# Side-chain replacements in a minibinder against a GGDEF domain-containing protein

The target was a GGDEF domain-containing protein from *Pseudidiomarina*.

Target sequence: MTEQKIYEQELERLSITDELTGVYNRRYFMQQLEQLVVRFTPSTQAVVAIFDIDYFKQINDNYGHAEGDAVLCRLAQFMQQQLRPGDIFARTGGEEFGLLLHRTNAADAKRRLNAIRILVNELEFVPSTGIEQPYRVSATIGLTNVHVDDDKDSVLYRADHALYFGKNKGRNCVIWADDEADADVG

Starting binder sequence: EESEIQNFWEEFDKFEGNEEAQKAYLRRQLRILEERREEGDFTKEDSTILKAVLVILEDLEEEEEEER

Structure prediction before any mutation:
């Protein structure tokens, strides 16, 4: 690979990735979501999810912002290990990540994300001070399948609404916006 | 290196929409992973995969018992 090509690749990474975690950034996520909904057909299967770290402010308050950053980086790296090639995983906010899962129905996606959520909750974090006890974190996930006639905003609204409901039900859960079992989410 | 966990999810997803095939795959993975544990060849990635297998199988097997 030429020196010029390496430089061009680095510039591209800086434009599409989050500097702290190295995963995709919010702008890239929104671009990929827009392409998905524009090209969506009745035969397409895709799921969009929003992953939010529970009580992240308290992690910062208890252990400092450097520890909060370490949690973000470790969770991002762990999540990358759980995703298929071609799935999009991005940091979309301070403690919020977006997922775009291709070629999956919502029921199977919920089952997979619930297993991943449990794996996340079992990770042990040792505070950077080295004196305190290990701690664990949890996440709440809201998801929706993409529908024909969705636009970017309608998809995100449903996923965000499911996330909000999950936070109100006690956090550390996966909520599917369109699941009849979760229909009392109203 | 991170490929074993990603490979597990990729292989599992090939059985999407087919719960019987999903259960068969997961039960085979469970047997393989338990043998690795007994033989002392059990990695951190194996531990992660095993936990995912058990969570998903438990959910799917509850549905099977309801059919009886």

All structures and outcomes here were predicted by computer, and none was checked by experiment.

## Candidate 1: Ile56Trp

The prediction was that Ile56Trp might render the binder less potent than the starting design. Ile56, in the binder's third helix, had rested against the target's Arg111 and Ala115. With tryptophan there, the binder could not be placed reliably on the target. The indole was perhaps too bulky for that space, though there were no trustworthy new contacts to confirm it. Isoleucine stayed.

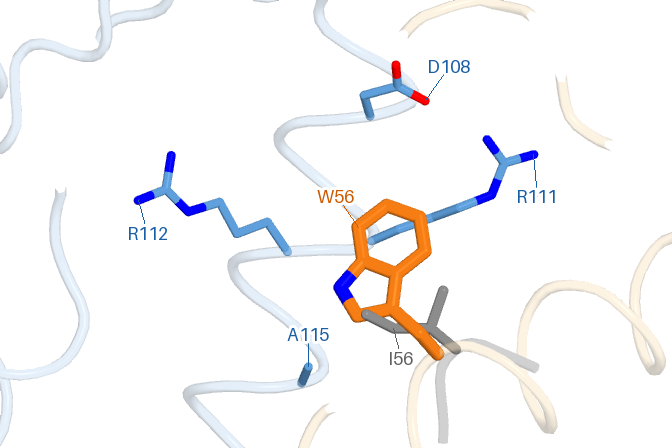
Ile56Trp, with the old side chain in gray, the new one in orange, and target residues Asp108, Arg111, Arg112 and Ala115 in blue. Here and below, any dashes link polar atoms that lie close in one sampled model; the text counts only contacts that most of the models share.

## Candidate 2: Glu2Tyr and Ile5His

Honestly, the Glu2Tyr and Ile5His double mutant looked like a step backward in predicted binding. The binder's Glu2, in the N-terminal loop, had made no lasting contact, while Ile5, in its first helix, had lain against the target's Gln81 and Gln82. The variant gave no dependable binding mode. Polar histidine may have fitted that surface poorly, but its effect could not be separated from the tyrosine's. Neither was kept.

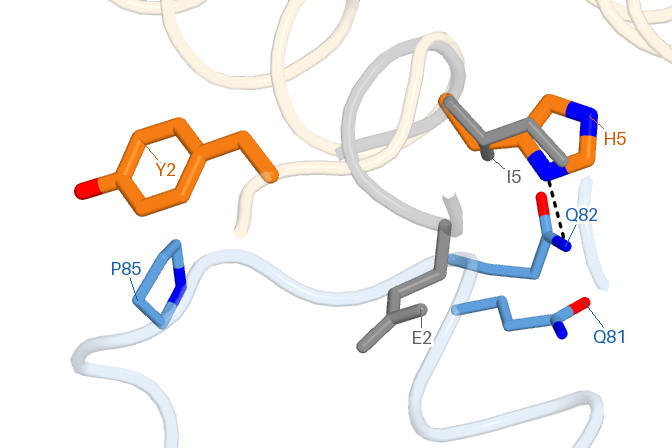
Glu2Tyr and Ile5His, with target residues Gln81, Gln82 and Pro85.

## Candidate 3: Arg68Gln

Arg68Gln probably made no difference to modelled binding. This was the binder's last residue, and neither side chain engaged the target consistently, so the positive charge appeared to contribute little. The starting design remained the best design so far.

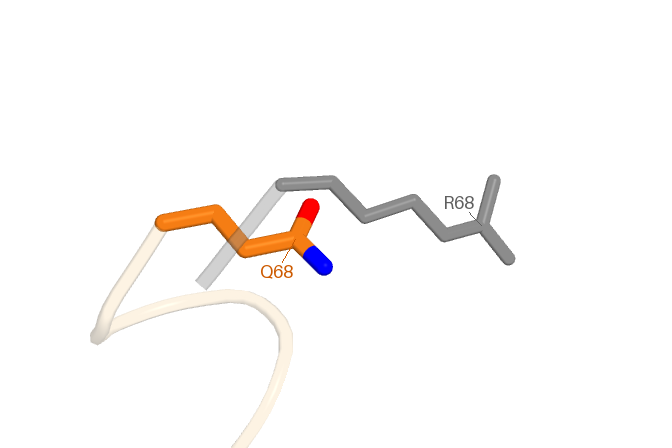
Arg68Gln, with the old binder superposed on the new pose and no target residue near enough to draw.

## Candidate 4: Phe12Leu

In predicted binding, the Phe12Leu variant was improved. Neither residue at this first-helix position held a contact with the target. Elsewhere, the binder's Ile5 lost touch with target Gln81, and its Ile56 with target Arg111. The contacts did not explain the gain, although a smaller hydrophobic side chain might have let the binder's helices settle differently. Leu12 was carried forward.

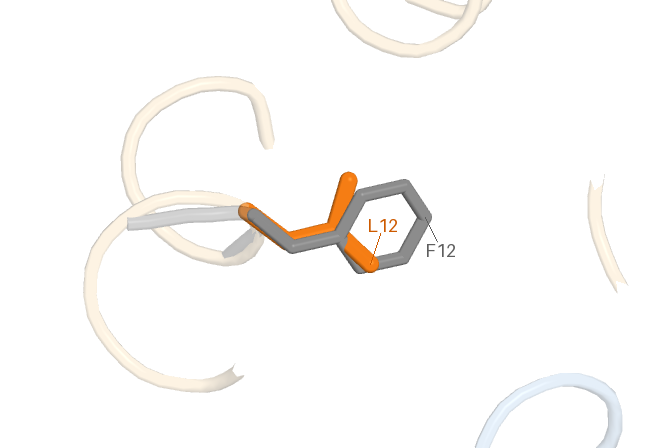
Phe12Leu, with no target residue close enough to show.

## Candidate 5: Asp59Met

Introduced into the best design so far, Asp59Met produced a gain in computed binding. Asp59, in the binder's third helix, had formed a salt bridge with the target's Arg111. Methionine gave up the charge pairing but still lay against that arginine, and also reached target Asn114. The binder's Ile56 regained its contact with target Arg111, while its Glu16 stopped resting on target Asp108.

Arginine offers a hydrocarbon stem and a flat guanidinium face as well as a charge, and covering them may have been worth more than the salt bridge. Met59 was kept.

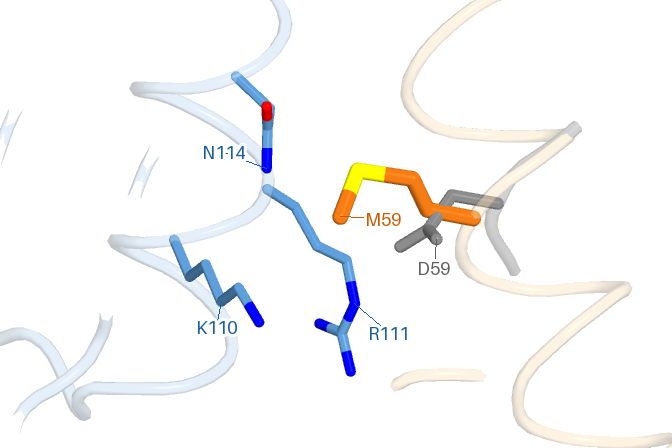
Asp59Met, with target residues Lys110, Arg111 and Asn114.

## Candidate 6: Glu10Gln and Thr48Gln

Together, Glu10Gln and Thr48Gln were predicted to make the binder more potent than the best design so far. Both positions kept their partners: residue 10 in the first helix still touched target Pro85, and residue 48 in the third still touched target Leu119. The binder's Ile5 also picked up a contact with target Gln82. Either the loss of a negative charge or the longer reach at 48 could have helped, and neither was tested alone. Both replacements went forward.

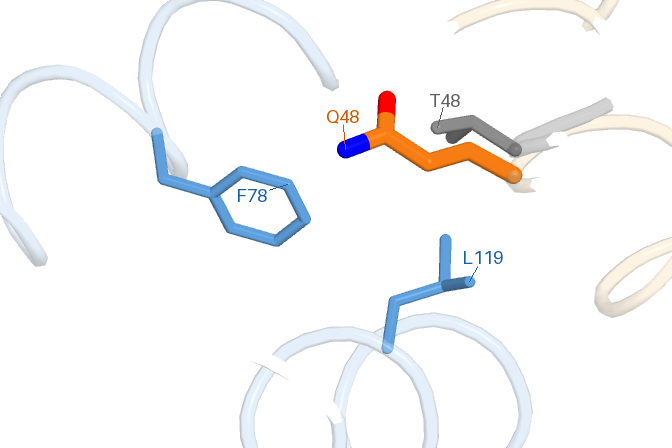
Thr48Gln, with target residues Phe78 and Leu119.

## Candidate 7: Leu30Ile

Frankly, the Leu30Ile mutant looked like a wash in the prediction. Neither isomer at this position in the binder's second helix made a stable contact with the target, and moving the side chain's branch point seemed to be tolerated. Leucine stayed.

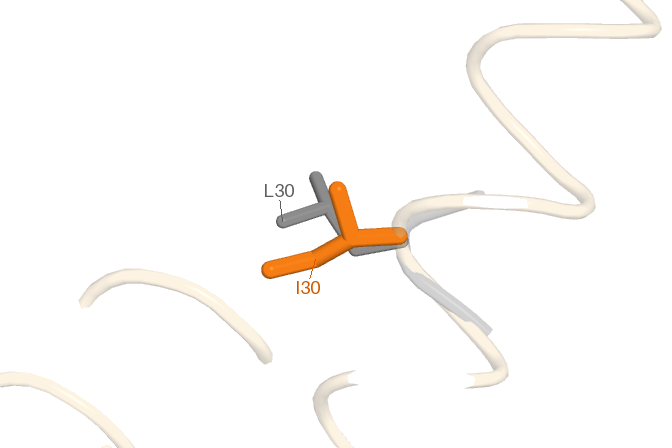
Leu30Ile, with no target residue within drawing range.

## Candidate 8: Glu19Pro

Glu19Pro probably left predicted binding where it was. Glu19, near the start of the binder's second helix, had formed a salt bridge with target Arg111. Proline lost that link, but the binder's Gln22 gained a hydrogen bond to the same arginine, which may have compensated. Proline is also generally easiest to accommodate in a helix's first turn. The replacement was not adopted.

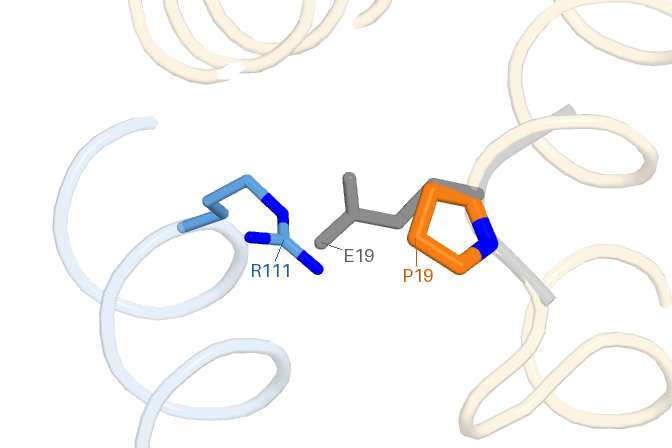
Glu19Pro, with target residue Arg111.

## Candidate 9: Glu2Asp

Binding-wise, the Glu2Asp variant was computed to be unchanged. The binder's Glu2 had only grazed target Pro85, and the shorter aspartate found no regular partner. The binder's Trp9 gained a contact with target Ala115, without evident benefit. The length of this acidic side chain seemed unimportant, and glutamate stayed.

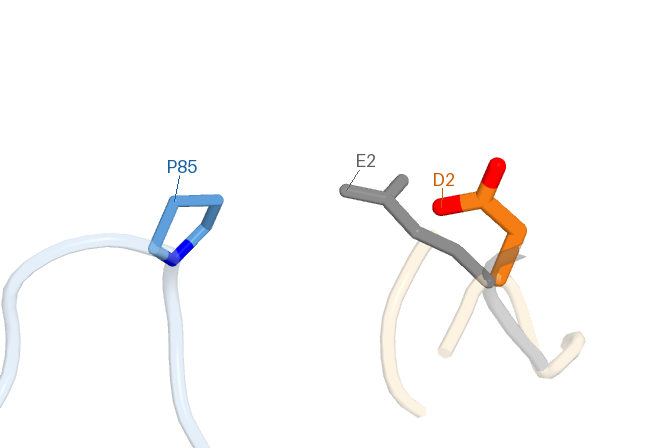
Glu2Asp, with target residue Pro85.

## Candidate 10: Gln48Met

Placed in the best design so far, Gln48Met produced no net change in expected binding. The binder's glutamine had leaned on target Leu119, and methionine kept that contact while extending to target Phe78. A nonpolar side chain suits such neighbours chemically, so the contacts alone did not explain the lack of a gain. Gln48 was retained.

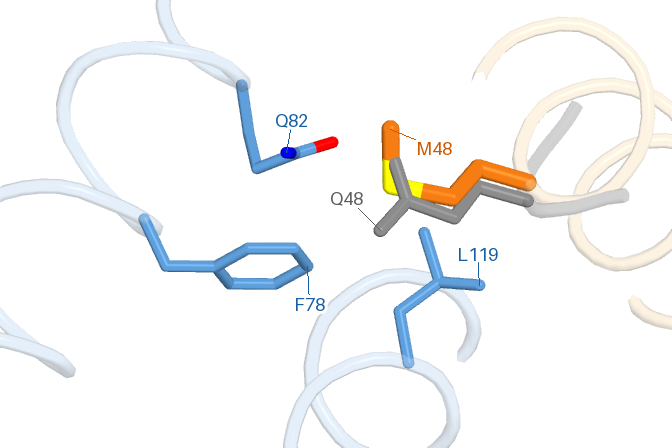
Gln48Met, with target residues Phe78, Gln82 and Leu119.

## Candidate 11: Asp13Glu

Asp13Glu was predicted to leave the binder about as potent as the best design so far. From the binder's first helix, either acid sat against target Arg84 and formed a salt bridge with it. The extra methylene brought no new interaction, and the replacement was not carried forward.

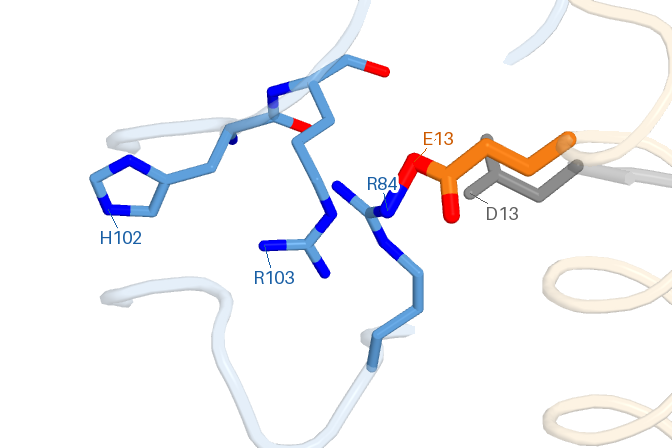
Asp13Glu, with target residues Arg84, His102 and Arg103.

## Candidate 12: Asp13Gly

Honestly, the Asp13Gly mutant looked like an improvement in modelled binding. Glycine gave up the aspartate's salt bridge with target Arg84 and only brushed that residue. The binder's Glu16, in the following loop, took over the salt bridge, and its Trp9 gained a contact with target Ala115. Less favorably, the binder's Glu19 came close to the like charge of target Asp108.

Glycine usually costs a helix some stability, but here it outdid both acids. Removing the side chain may have let the target's arginine pair with a better-placed partner. Gly13 was kept.

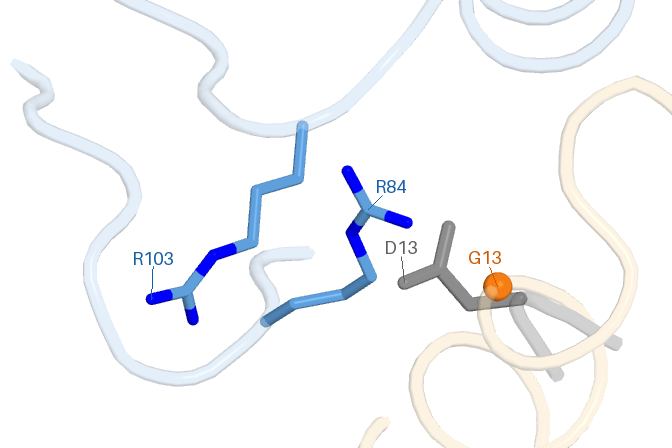
Asp13Gly, with target residues Arg84 and Arg103.

## Candidate 13: Gln6Lys

Gln6Lys probably had no effect on computed binding. Gln6, in the binder's first helix, had made a hydrogen bond to the backbone of target Leu83, whereas lysine merely skimmed the target's Gln80, Gln81 and Leu83. That bond appeared dispensable, perhaps because water could satisfy the same groups. Glutamine stayed.

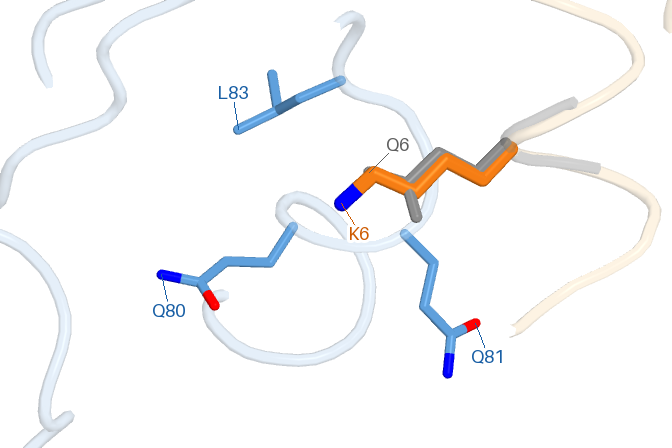
Gln6Lys, with target residues Gln80, Gln81 and Leu83.

## Candidate 14: Asp46Glu

As far as predicted binding went, the Asp46Glu variant was unchanged. Neither acid at this third-helix position had a persistent partner on the target. Elsewhere, the binder's Glu16 came to rest against target Arg103, and its Ile5 lost contact with target Gln82. Those shifts brought no net advantage, and aspartate was retained.

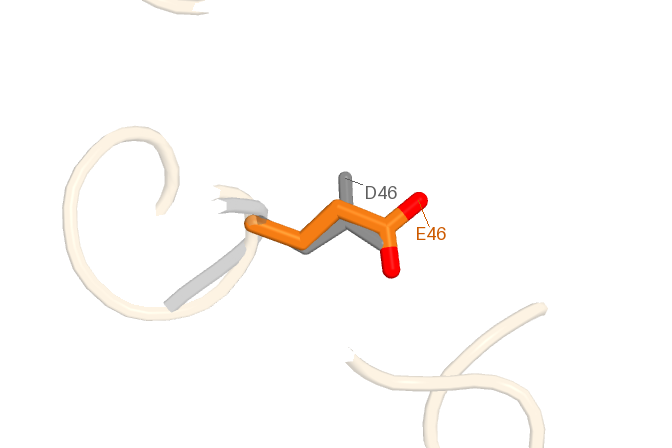
Asp46Glu, with no target residue near enough to appear.

## Candidate 15: Lys51Leu

Introduced into the best design so far, Lys51Leu produced a large loss in predicted binding. Lys51, in the binder's third helix, had stretched across the target's Ile118, Leu119 and Glu122, forming a salt bridge with the glutamate. With leucine, no reliable arrangement of the complex emerged.

Lysine suited this mixed surface, offering methylenes to the hydrophobic residues and an amino group to the acid. Leucine is shorter, branched and uncharged, so the loss could have reflected shape, charge or both. Lysine stayed.

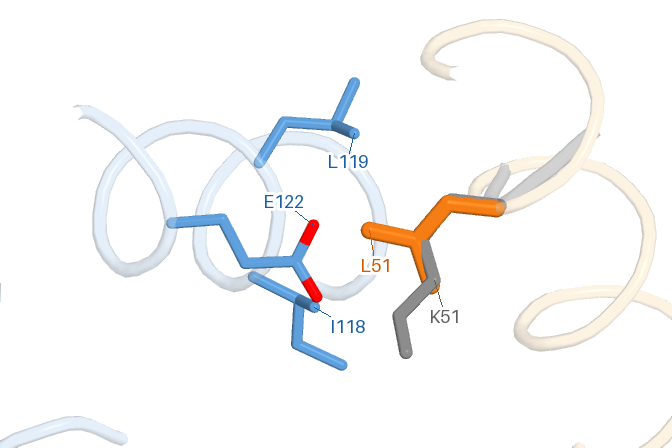
Lys51Leu, with the variant superposed on the earlier design's pose beside target residues Ile118, Leu119 and Glu122.

## Candidate 16: Phe42Ile

By prediction, Phe42Ile left the binder roughly as potent as the best design so far. The position lay in the loop before the binder's third helix, and neither side chain made sustained contact with the target. The aromatic ring seemed unnecessary there, but isoleucine offered nothing better and was not kept.

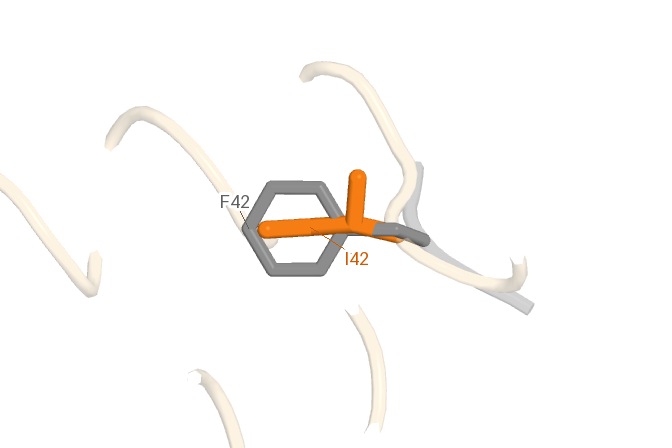
Phe42Ile, with no target residue close enough to include.

## Candidate 17: Leu54Gln

In truth, the Leu54Gln mutant looked like a wash for modelled binding. Although it lay in the third helix among interface residues, neither side chain at 54 engaged the target steadily. The binder's Ile5 lost its contacts with target Gln81 and Gln82 at no apparent cost, suggesting that they mattered little in this design. Leucine remained.

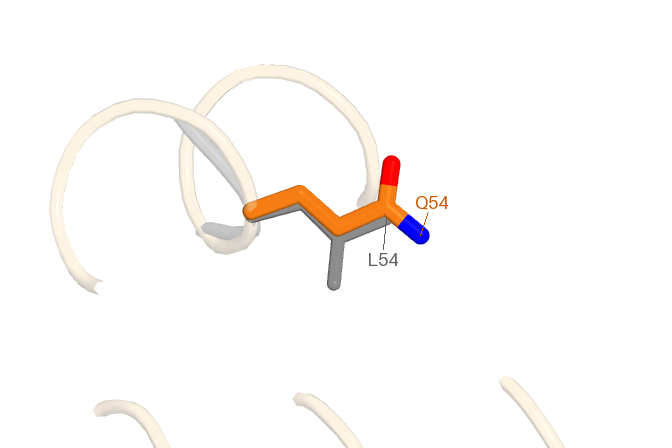
Leu54Gln, with no target residue near enough to draw.

## Candidate 18: Gln6Lys and Lys51Leu

Combining Gln6Lys with Lys51Leu probably impaired binding severely, going by the prediction. The binder's Gln6 had hydrogen-bonded to the backbone of target Leu83, and its Lys51 had covered target Ile118 and Leu119 while pairing with Glu122. The double mutant could not be positioned with any certainty. Since Gln6Lys alone had been neutral and Lys51Leu alone very damaging, the leucine was the likely cause. Neither was kept.

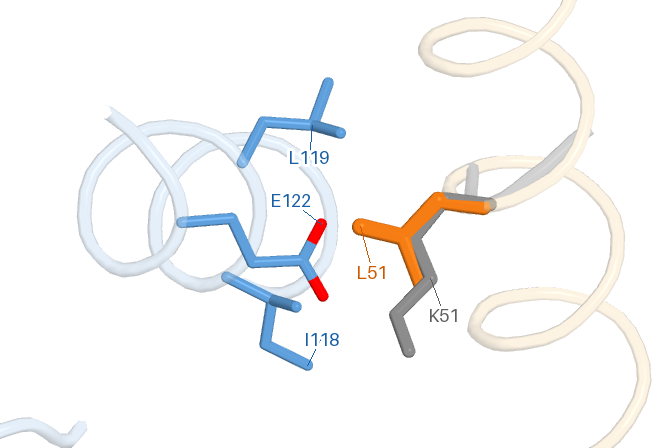
Lys51Leu, with the variant overlaid on the earlier design's pose beside target residues Ile118, Leu119 and Glu122.

## The final design and what the predictions favored

The best design overall was candidate 12, which carried Glu10Gln, Phe12Leu, Asp13Gly, Thr48Gln and Asp59Met. Its predicted binding was far better than the starting design's, and its interface was modelled with confidence.

Final binder sequence: EESEIQNFWQELGKFEGNEEAQKAYLRRQLRILEERREEGDFTKEDSQILKAVLVILEMLEEEEEEER

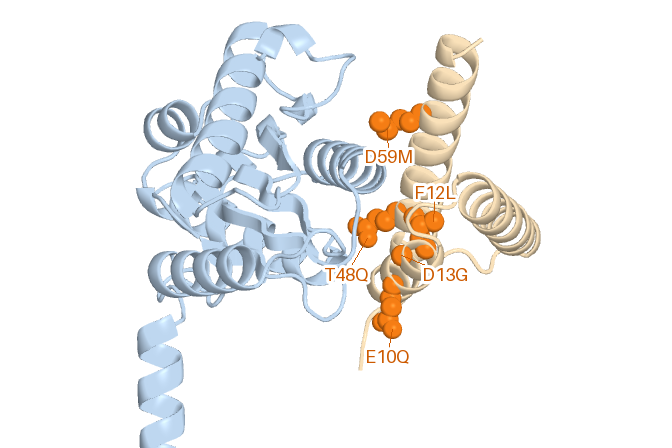
The whole final complex, with the target in pale blue, the binder in pale orange, and the side chains that differ from the start as orange spheres.

Along the binder's third helix, the predictions most clearly favored lysine at 51, a long, positive side chain able to cross target Ile118 and Leu119 and pair with Glu122. The binder's Val55, Ile56, Met59 and Leu60 formed a nonpolar face over target Arg111, Asn114, Ala115 and Ile118, while its Glu19 and Glu63 met the arginine's charge. Methionine was preferred to aspartate at binder position 59, and glutamine or methionine served equally at 48, against target Leu119.

In the binder's first helix, Trp9 lay against target Gln82, Arg112, Ala115 and Ile116, though it was never replaced to test its importance. The predictions favored leucine over phenylalanine at binder position 12 and glycine over either acid at 13, with the binder's Glu16 pairing with target Arg84. Nearby, the binder's Glu16, Gly17 backbone and Gln22 supplied hydrogen bonds to the target's polar patch of Thr104, Asn105 and Asp108.

Replacements away from the interface mostly changed nothing, and the salt bridges from binder positions 13, 19 and 59 were dispensable. The choices to avoid in the binder, according to the predictions, were bulky tryptophan at 56, tyrosine at 2 combined with histidine at 5, and above all leucine in place of Lys51.